# Substitutions in a minibinder against a bacterial cytidyltransferase-like protein

The target is a bacterial cytidyltransferase-like domain-containing protein, possibly one domain of it: MRIGIVSGYFNPIHTGHLDYIEGAKEKCDLLYVIVNNDDQVMYKGSTRFMDEDSRVRIVGALRCVDQSILSIDDNPTVVKTIAHIHERHMNDPFVESFTFMNGGDRGDGNTPEANFCQKNNINLLYNVGGCKTESSSTILEKVKND

The starting binder is a helical miniprotein of 63 residues: MSKAEKATKAYIEKNKDASAEEILEALKSGKGIFEYLKGLDYEEFDKAYKAIREYLKKKLEAA

A model of the two together, with the target as the first chain:
Amino acid sequence: MRIGIVSGYFNPIHTGHLDYIEGAKEKCDLLYVIVNNDDQVMYKGSTRFMDEDSRVRIVGALRCVDQSILSIDDNPTVVKTIAHIHERHMNDPFVESFTFMNGGDRGDGNTPEANFCQKNNINLLYNVGGCKTESSSTILEKVKND
Amino acid sequence: MSKAEKATKAYIEKNKDASAEEILEALKSGKGIFEYLKGLDYEEFDKAYKAIREYLKKKLEAA
């Protein structure tokens, strides 16, 4: 069984997020989607569109998402949350692989997440779901000006 | 009965006559499992998922 892990703020969710998540599901059997918490939205300097519980619930309702999980991290990474998912499944002999997947707007392997994955035999993929054509910050700015 | 217990029971009832090949495919890919777990929160999902996998592993050993 191939376990996939993706993450995002989804503040708000848009079709670029759907392309990313759907692309990720095609590459795994069980897909976890980590939703950044409200403190992480505030660290980013973004305006919160919806609270973390609403964002987790909306993401979890998507057809291709098997489980949505709120980030347990207290910094602007998802390393602790990836580690938690990994620990849940790492000793299952039917689990074949773990893959942390990044969308088109994420850089190469210089992130804390990439370093953790490399040390723990978690595969890294980039450009999942193609090029980013939408942005939550652009959507939020448009709503503020209307 | 918890949501995890309901999901586990529903899976077992539907799959009690599954072949060894069907059991092995479910263990290897999760085929037919995750639809029973949809909408469960993280804790309930994990409980039901582990219970279903334990059921399947035991059933495969008995086959």

The site spans the target's strand residues Met1, Leu30, Tyr32, Gln67 and Ile69, a helix end and loop from Gly60 to Asp66, and a helix bearing His84, Arg88 and His89 that leads into a loop with Asp92, Pro93 and Phe94.

All structures and binding outcomes here are computed predictions, not experimental measurements. Each candidate is compared with the parent sequence, the best design up to that point.

## Candidate 1: L40H/D41S

Does L40H/D41S leave the target bound more firmly than the parent sequence does?

Result: No, far less firmly, by prediction. The binder's Leu40 and Asp41 lie in the loop before helix 4, and both hydrogen-bond through their backbones to the target's Gln67. The variant cannot be placed reliably on the target. The loop may have changed shape, but neither substitution can be singled out.

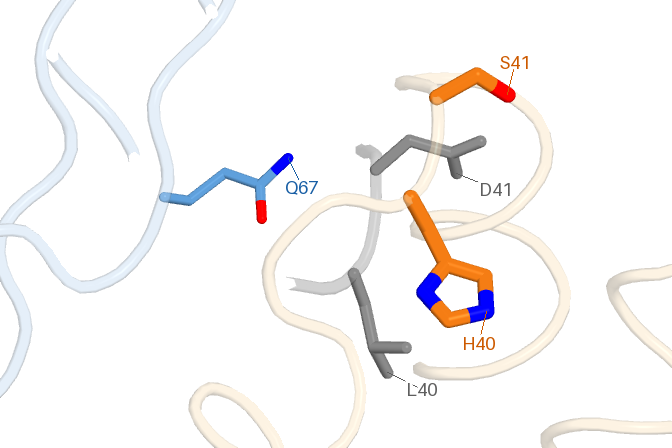
L40H/D41S near the target's Gln67, with old side chains gray, new ones orange and target residues blue. Here and below, any dashes link polar atoms that lie close in one sampled model; the text goes by what most predictions agree on, which may be fewer bonds.

## Candidate 2: L24F

Is L24F a gain-of-affinity substitution?

Result: No, predicted affinity is about the same. Leu24, in binder helix 2, rests against the target's Phe94, and phenylalanine does likewise, while the binder's Lys28 loses touch with that ring. Either hydrophobic side chain seems adequate, and the parent sequence stays.

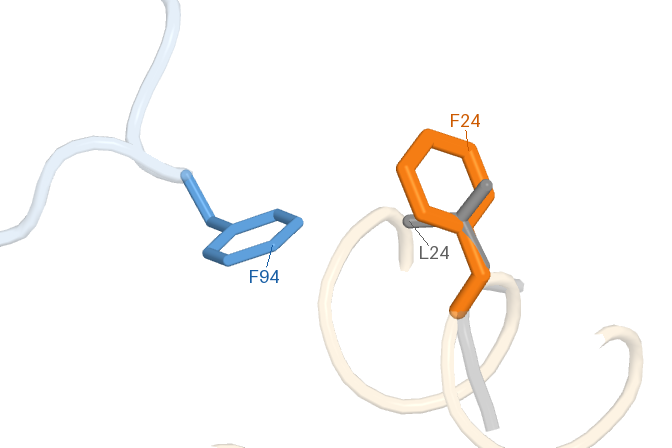
L24F beside the target's Phe94.

## Candidate 3: F34T/K57M

At best estimate, does F34T/K57M strengthen, weaken or preserve binding?

Result: It strengthens binding, by this estimate. In binder helix 3, Phe34 touches the target's Leu30 and Asp66, whereas the smaller Thr34 touches only Asp66. In helix 4, Met57 gives up lysine's salt bridge to the target's Asp92 but keeps contact with Phe94 and adds Pro93. The binder's Phe45 also reaches the target's Tyr32.

Threonine may suit an acidic neighbor, and methionine a pair of nonpolar rings, but their contributions cannot be separated. Both enter the parent sequence.

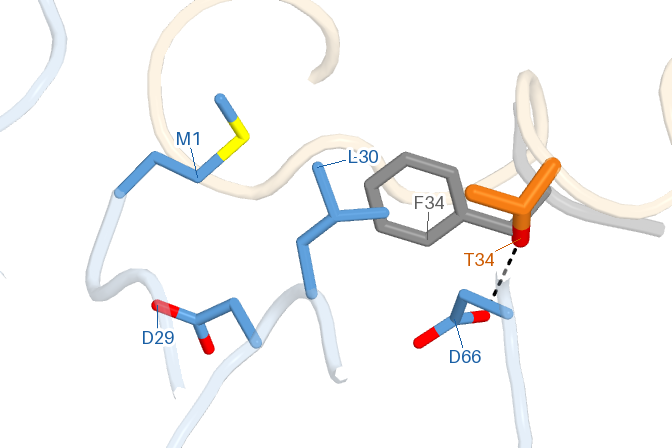
F34T with the target's Met1, Asp29, Leu30 and Asp66.

## Candidate 4: L40Y

Would the L40Y variant be preferred over the parent sequence for engaging the target?

Result: No, the parent is predicted to bind better. Tyr40 only grazes the target's Gln67, without the backbone hydrogen bond that Leu40 makes. The binder's Thr34 gains contact with the target's Leu30, but Tyr49 loses it, and Tyr42 loses a backbone hydrogen bond with the target's Arg88. The bulky ring may shift the binder's loop and the helix that follows.

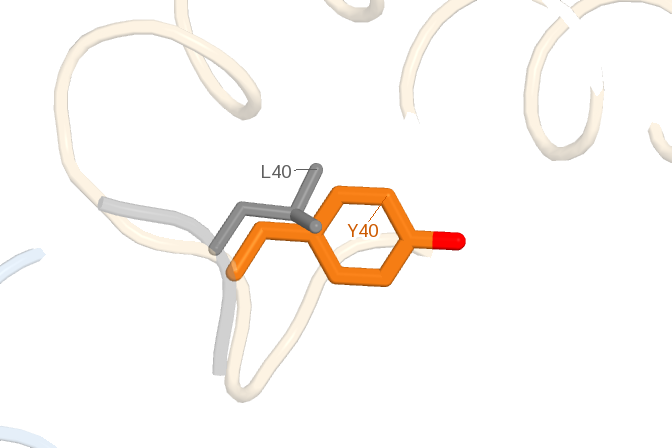
L40Y, with no target residue close enough to be drawn.

## Candidate 5: G30A

Is it true that G30A would impair recognition of the target?

Result: Not true; predicted recognition stays roughly steady. Gly30 sits in a binder loop and just brushes the target's Met1, as does alanine. Contact with the target's Tyr32 passes from the binder's Phe45 to Tyr42. The extra methyl group seems to matter little, and glycine stays.

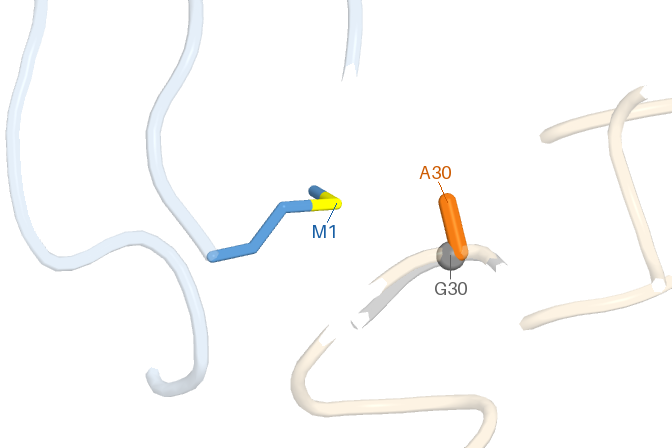
G30A near the target's Met1.

## Candidate 6: K28L

Does K28L make a better, worse or equivalent binder?

Result: A worse binder, in the model. At this position in binder helix 2, both lysine and leucine form a backbone-to-backbone hydrogen bond with the target's Met1 and lie against Phe94. The binder's Tyr49 loses contact with the target's Leu30, but the contacts at position 28 do not explain the decline.

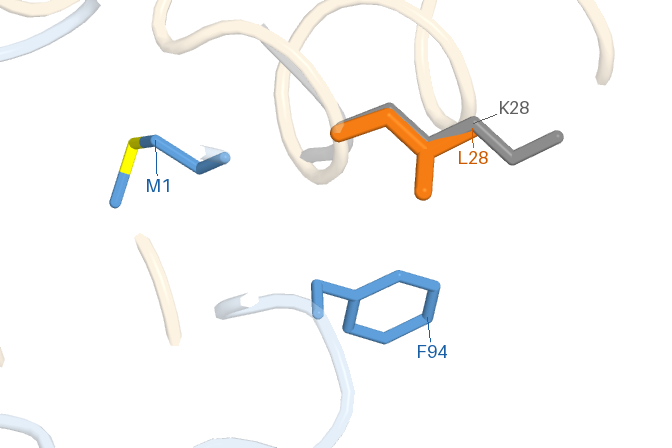
K28L with the target's Met1 and Phe94.

## Candidate 7: D46S

Is the target held more firmly with D46S than with the parent sequence?

Result: No, the predicted hold is weaker. Asp46, in binder helix 4, lies against the target's Arg88 and forms a salt bridge with it. Serine keeps the contact but offers only a neutral hydrogen bond, and the binder's Tyr42 loses its backbone hydrogen bond with Arg88. The arginine appears to favor a charged partner.

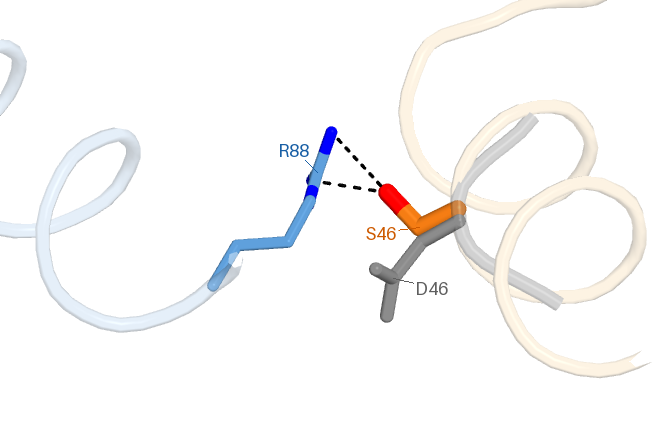
D46S facing the target's Arg88.

## Candidate 8: Y42E

Does Y42E bring a gain in affinity?

Result: Yes, predicted affinity improves. Tyr42, early in binder helix 4, contacts the target's Ile69, His84 and Arg88 and hydrogen-bonds to the latter two. Glutamate keeps the Ile69 contact and the His84 hydrogen bond, and forms a salt bridge with Arg88. This charge pairing plausibly outweighs the loss of the ring and of the backbone bond from the binder's Leu40 to the target's Gln67. Glu42 joins the parent sequence.

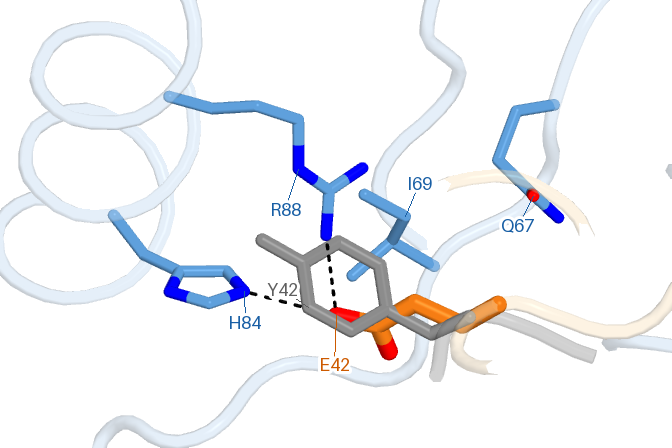
Y42E among the target's Gln67, Ile69, His84 and Arg88.

## Candidate 9: F45I

Is F45I likely to strengthen, weaken or preserve binding?

Result: It weakens binding greatly, by this estimate. Phe45 extends from binder helix 4 onto the target's Tyr32, Asp66 and Gln67. With isoleucine, no dependable binding arrangement emerges. A shorter, branched side chain probably cannot cover the surface that the flat ring does, even though both are hydrophobic.

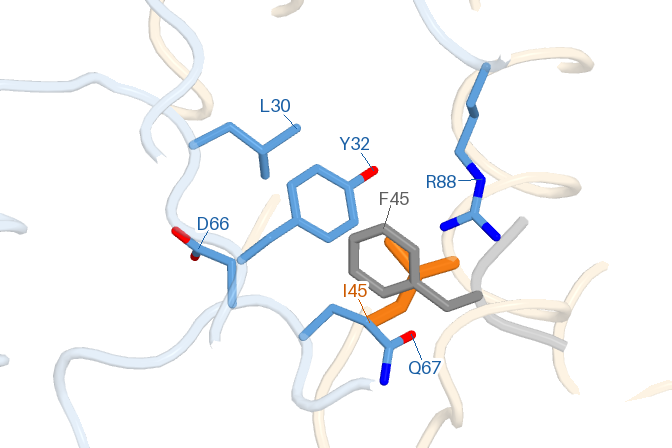
F45I, laid onto the earlier design's pose, with the target's Leu30, Tyr32, Asp66, Gln67 and Arg88.

## Candidate 10: G30V

Would G30V be preferred over the parent sequence?

Result: No; neither is predicted to bind appreciably better. Where the binder's loop glycine hardly reaches the target's Met1, valine settles against Met1, Asp29 and Leu30. Added contact brings no evident benefit, which, as with alanine, suggests a tolerant position. Glycine is retained.

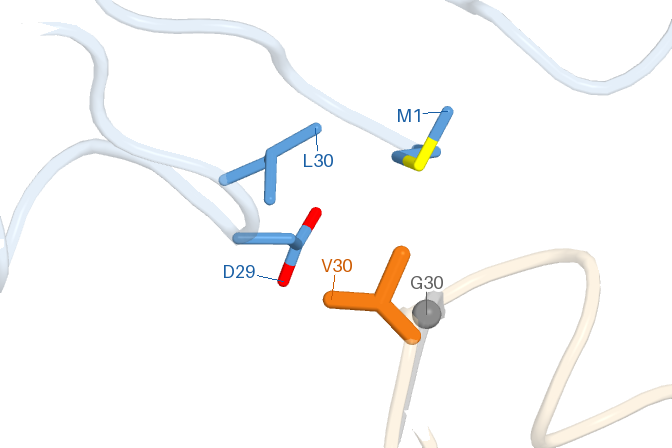
G30V with the target's Met1, Asp29 and Leu30.

## Candidate 11: K38P

True or false: would K38P impair recognition of the target?

Result: True, predicted recognition is severely impaired. From a binder loop, Lys38 hydrogen-bonds to the backbone of the target's Gly60, Leu62 and Val65, where a helix ends. An amino group is well suited to the carbonyl oxygens exposed at such a spot. Proline makes no lasting target contact, cannot donate these bonds and may also distort the loop.

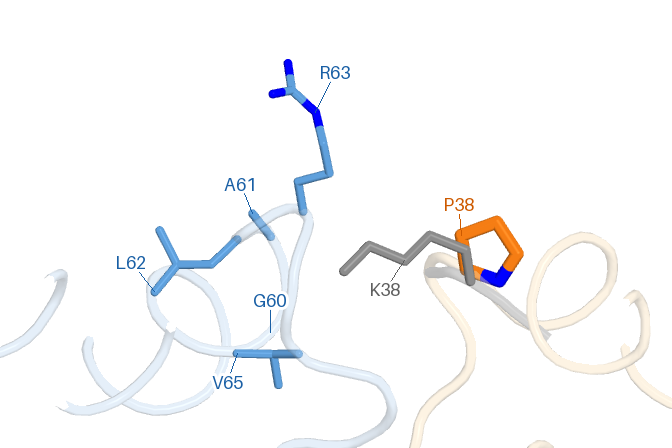
K38P near the target's Gly60, Leu62 and Val65.

## Candidate 12: E42V

How does E42V rate: better binder, worse binder or equivalent?

Result: Worse binder, as computed. Valine touches the target's Ile69 and His84 but lacks glutamate's hydrogen bond to His84 and salt bridge to Arg88. Other binder residues adjust: Thr34 hydrogen-bonds to the target's Asp66, Asp46 hydrogen-bonds to His84, and Phe45 replaces Asp46 in leaning on Arg88. These changes apparently cannot make up for the missing carboxylate.

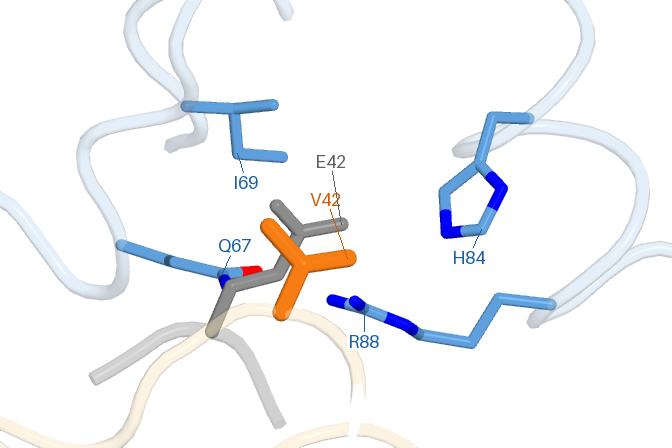
E42V with the target's Gln67, Ile69, His84 and Arg88.

## Candidate 13: E42D

Does E42D give a firmer hold on the target than the parent sequence has?

Result: Yes, a firmer hold is predicted. Aspartate keeps glutamate's contact with the target's Ile69, hydrogen bond to His84 and salt bridge to Arg88. Elsewhere, the binder's Thr34 gains contact with the target's Leu30 and a hydrogen bond to Asp66, while Lys38 meets the target's Ala61. The same charge on a shorter side chain may let the binder sit more snugly. Asp42 is carried forward.

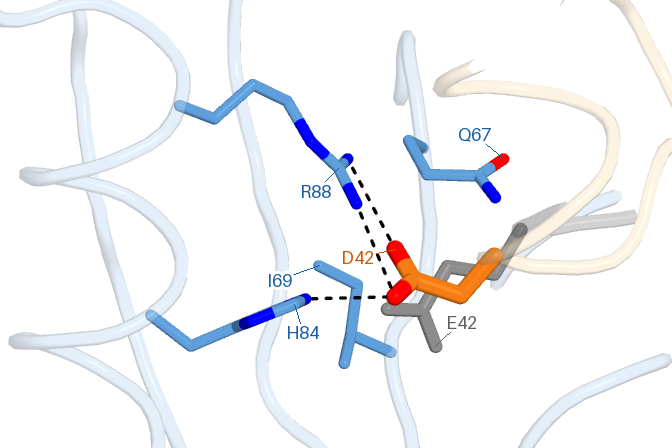
E42D beside the target's Gln67, Ile69, His84 and Arg88.

## Candidate 14: Y49P

Is Y49P a substitution that raises affinity?

Result: No, it sharply reduces predicted affinity. Tyr49, within binder helix 4, lies against the target's Leu30 and His89. The model finds no convincing placement for the proline variant. Proline removes the aromatic ring and tends to break helices, and either effect could be responsible.

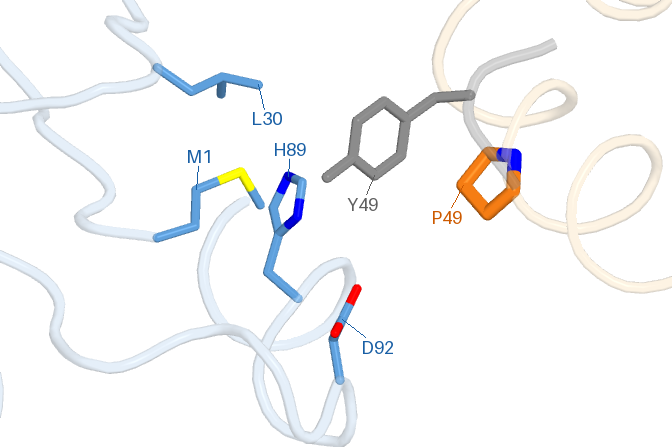
Y49P, laid onto the earlier design's pose, with the target's Met1, Leu30, His89 and Asp92.

## Candidate 15: K38T

What is the best estimate for K38T: stronger, weaker or unchanged binding?

Result: Weaker, by this estimate. The binder's Lys38 bonds to the backbone of the target's Gly60, Leu62 and Val65 and touches Ala61, whereas threonine keeps no consistent contact. Threonine can donate a hydrogen bond but is uncharged and probably too short. With the proline result, this suggests that lysine's reach and amino group matter.

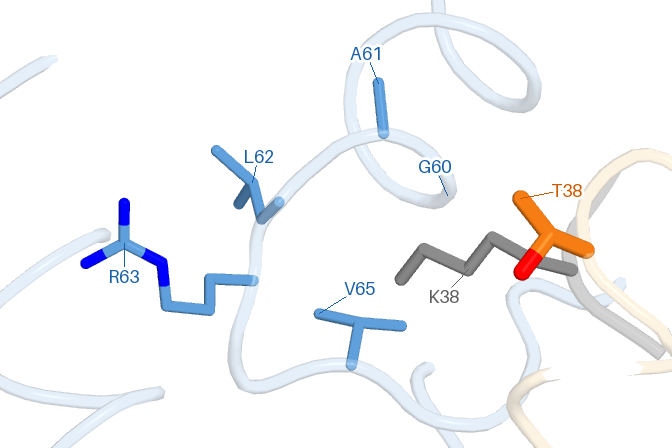
K38T near the target's Gly60, Ala61, Leu62 and Val65.

## Candidate 16: D42M

For engaging the target, would D42M be chosen over the parent sequence?

Result: No, the parent is predicted to bind far better. Methionine contacts the target's Ile72 and His84, giving up aspartate's Ile69 contact, His84 hydrogen bond and Arg88 salt bridge. The binder's Phe45 and Tyr49 now touch Arg88, and Asp46 bonds to His84. However, Thr34, Lys38 and Leu40 lose links to the target's Leu30, Ala61 and Gln67, respectively. As with valine, nonpolar contact seems a poor replacement for the charge.

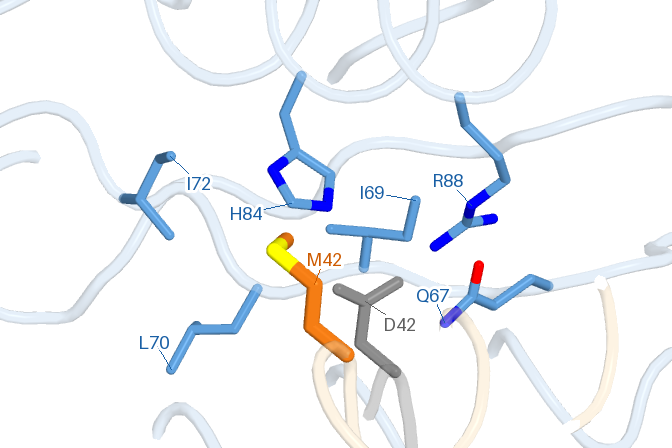
D42M with the target's Ile69, Ile72, His84 and Arg88.

## What does this target want from a binder?

The best design is candidate 13, which carries F34T/Y42D/K57M relative to the start: MSKAEKATKAYIEKNKDASAEEILEALKSGKGITEYLKGLDDEEFDKAYKAIREYLMKKLEAA

It is predicted to bind far better than the starting design, and its interface is modelled with confidence.

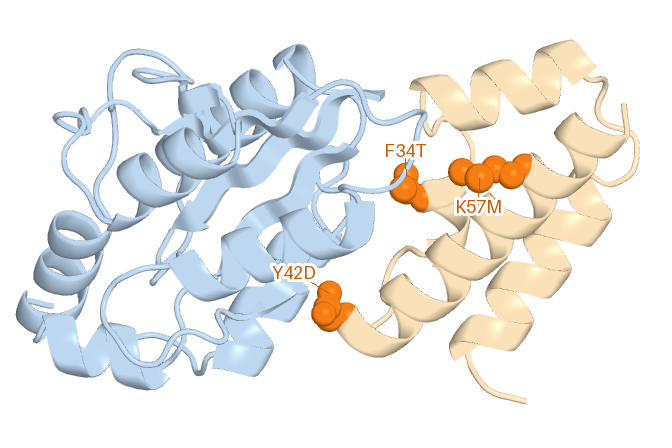
The final complex, with the target pale blue, the binder pale orange and side chains that differ from the start as orange spheres.

The predictions favor acidic side chains at binder positions 42 and 46, facing the target's Arg88, with aspartate the best of those tried at 42. They favor lysine at 38 for the target backbone at Gly60, Leu62 and Val65, and leucine at 40, whose backbone bonds to Gln67. Aromatic residues fit at binder positions 45 and 49, with Phe45 against the target's Tyr32 and Gln67, and Tyr49 against Leu30 and His89.

The binder's Leu24, Leu27, Lys28 and Met57 gather around the target's Phe94, and Arg53 pairs with the target's Asp92, though positions 27 and 53 are untested. Thr34 and Met57 are supported only as a pair. Position 30 tolerates alanine or valine, and position 24 phenylalanine, without predicted gain.

The predictions weigh against nonpolar side chains at 42, removing the charge at 46, threonine or proline at 38, isoleucine at 45, proline at 49, leucine at 28, tyrosine at 40 and the L40H/D41S pair.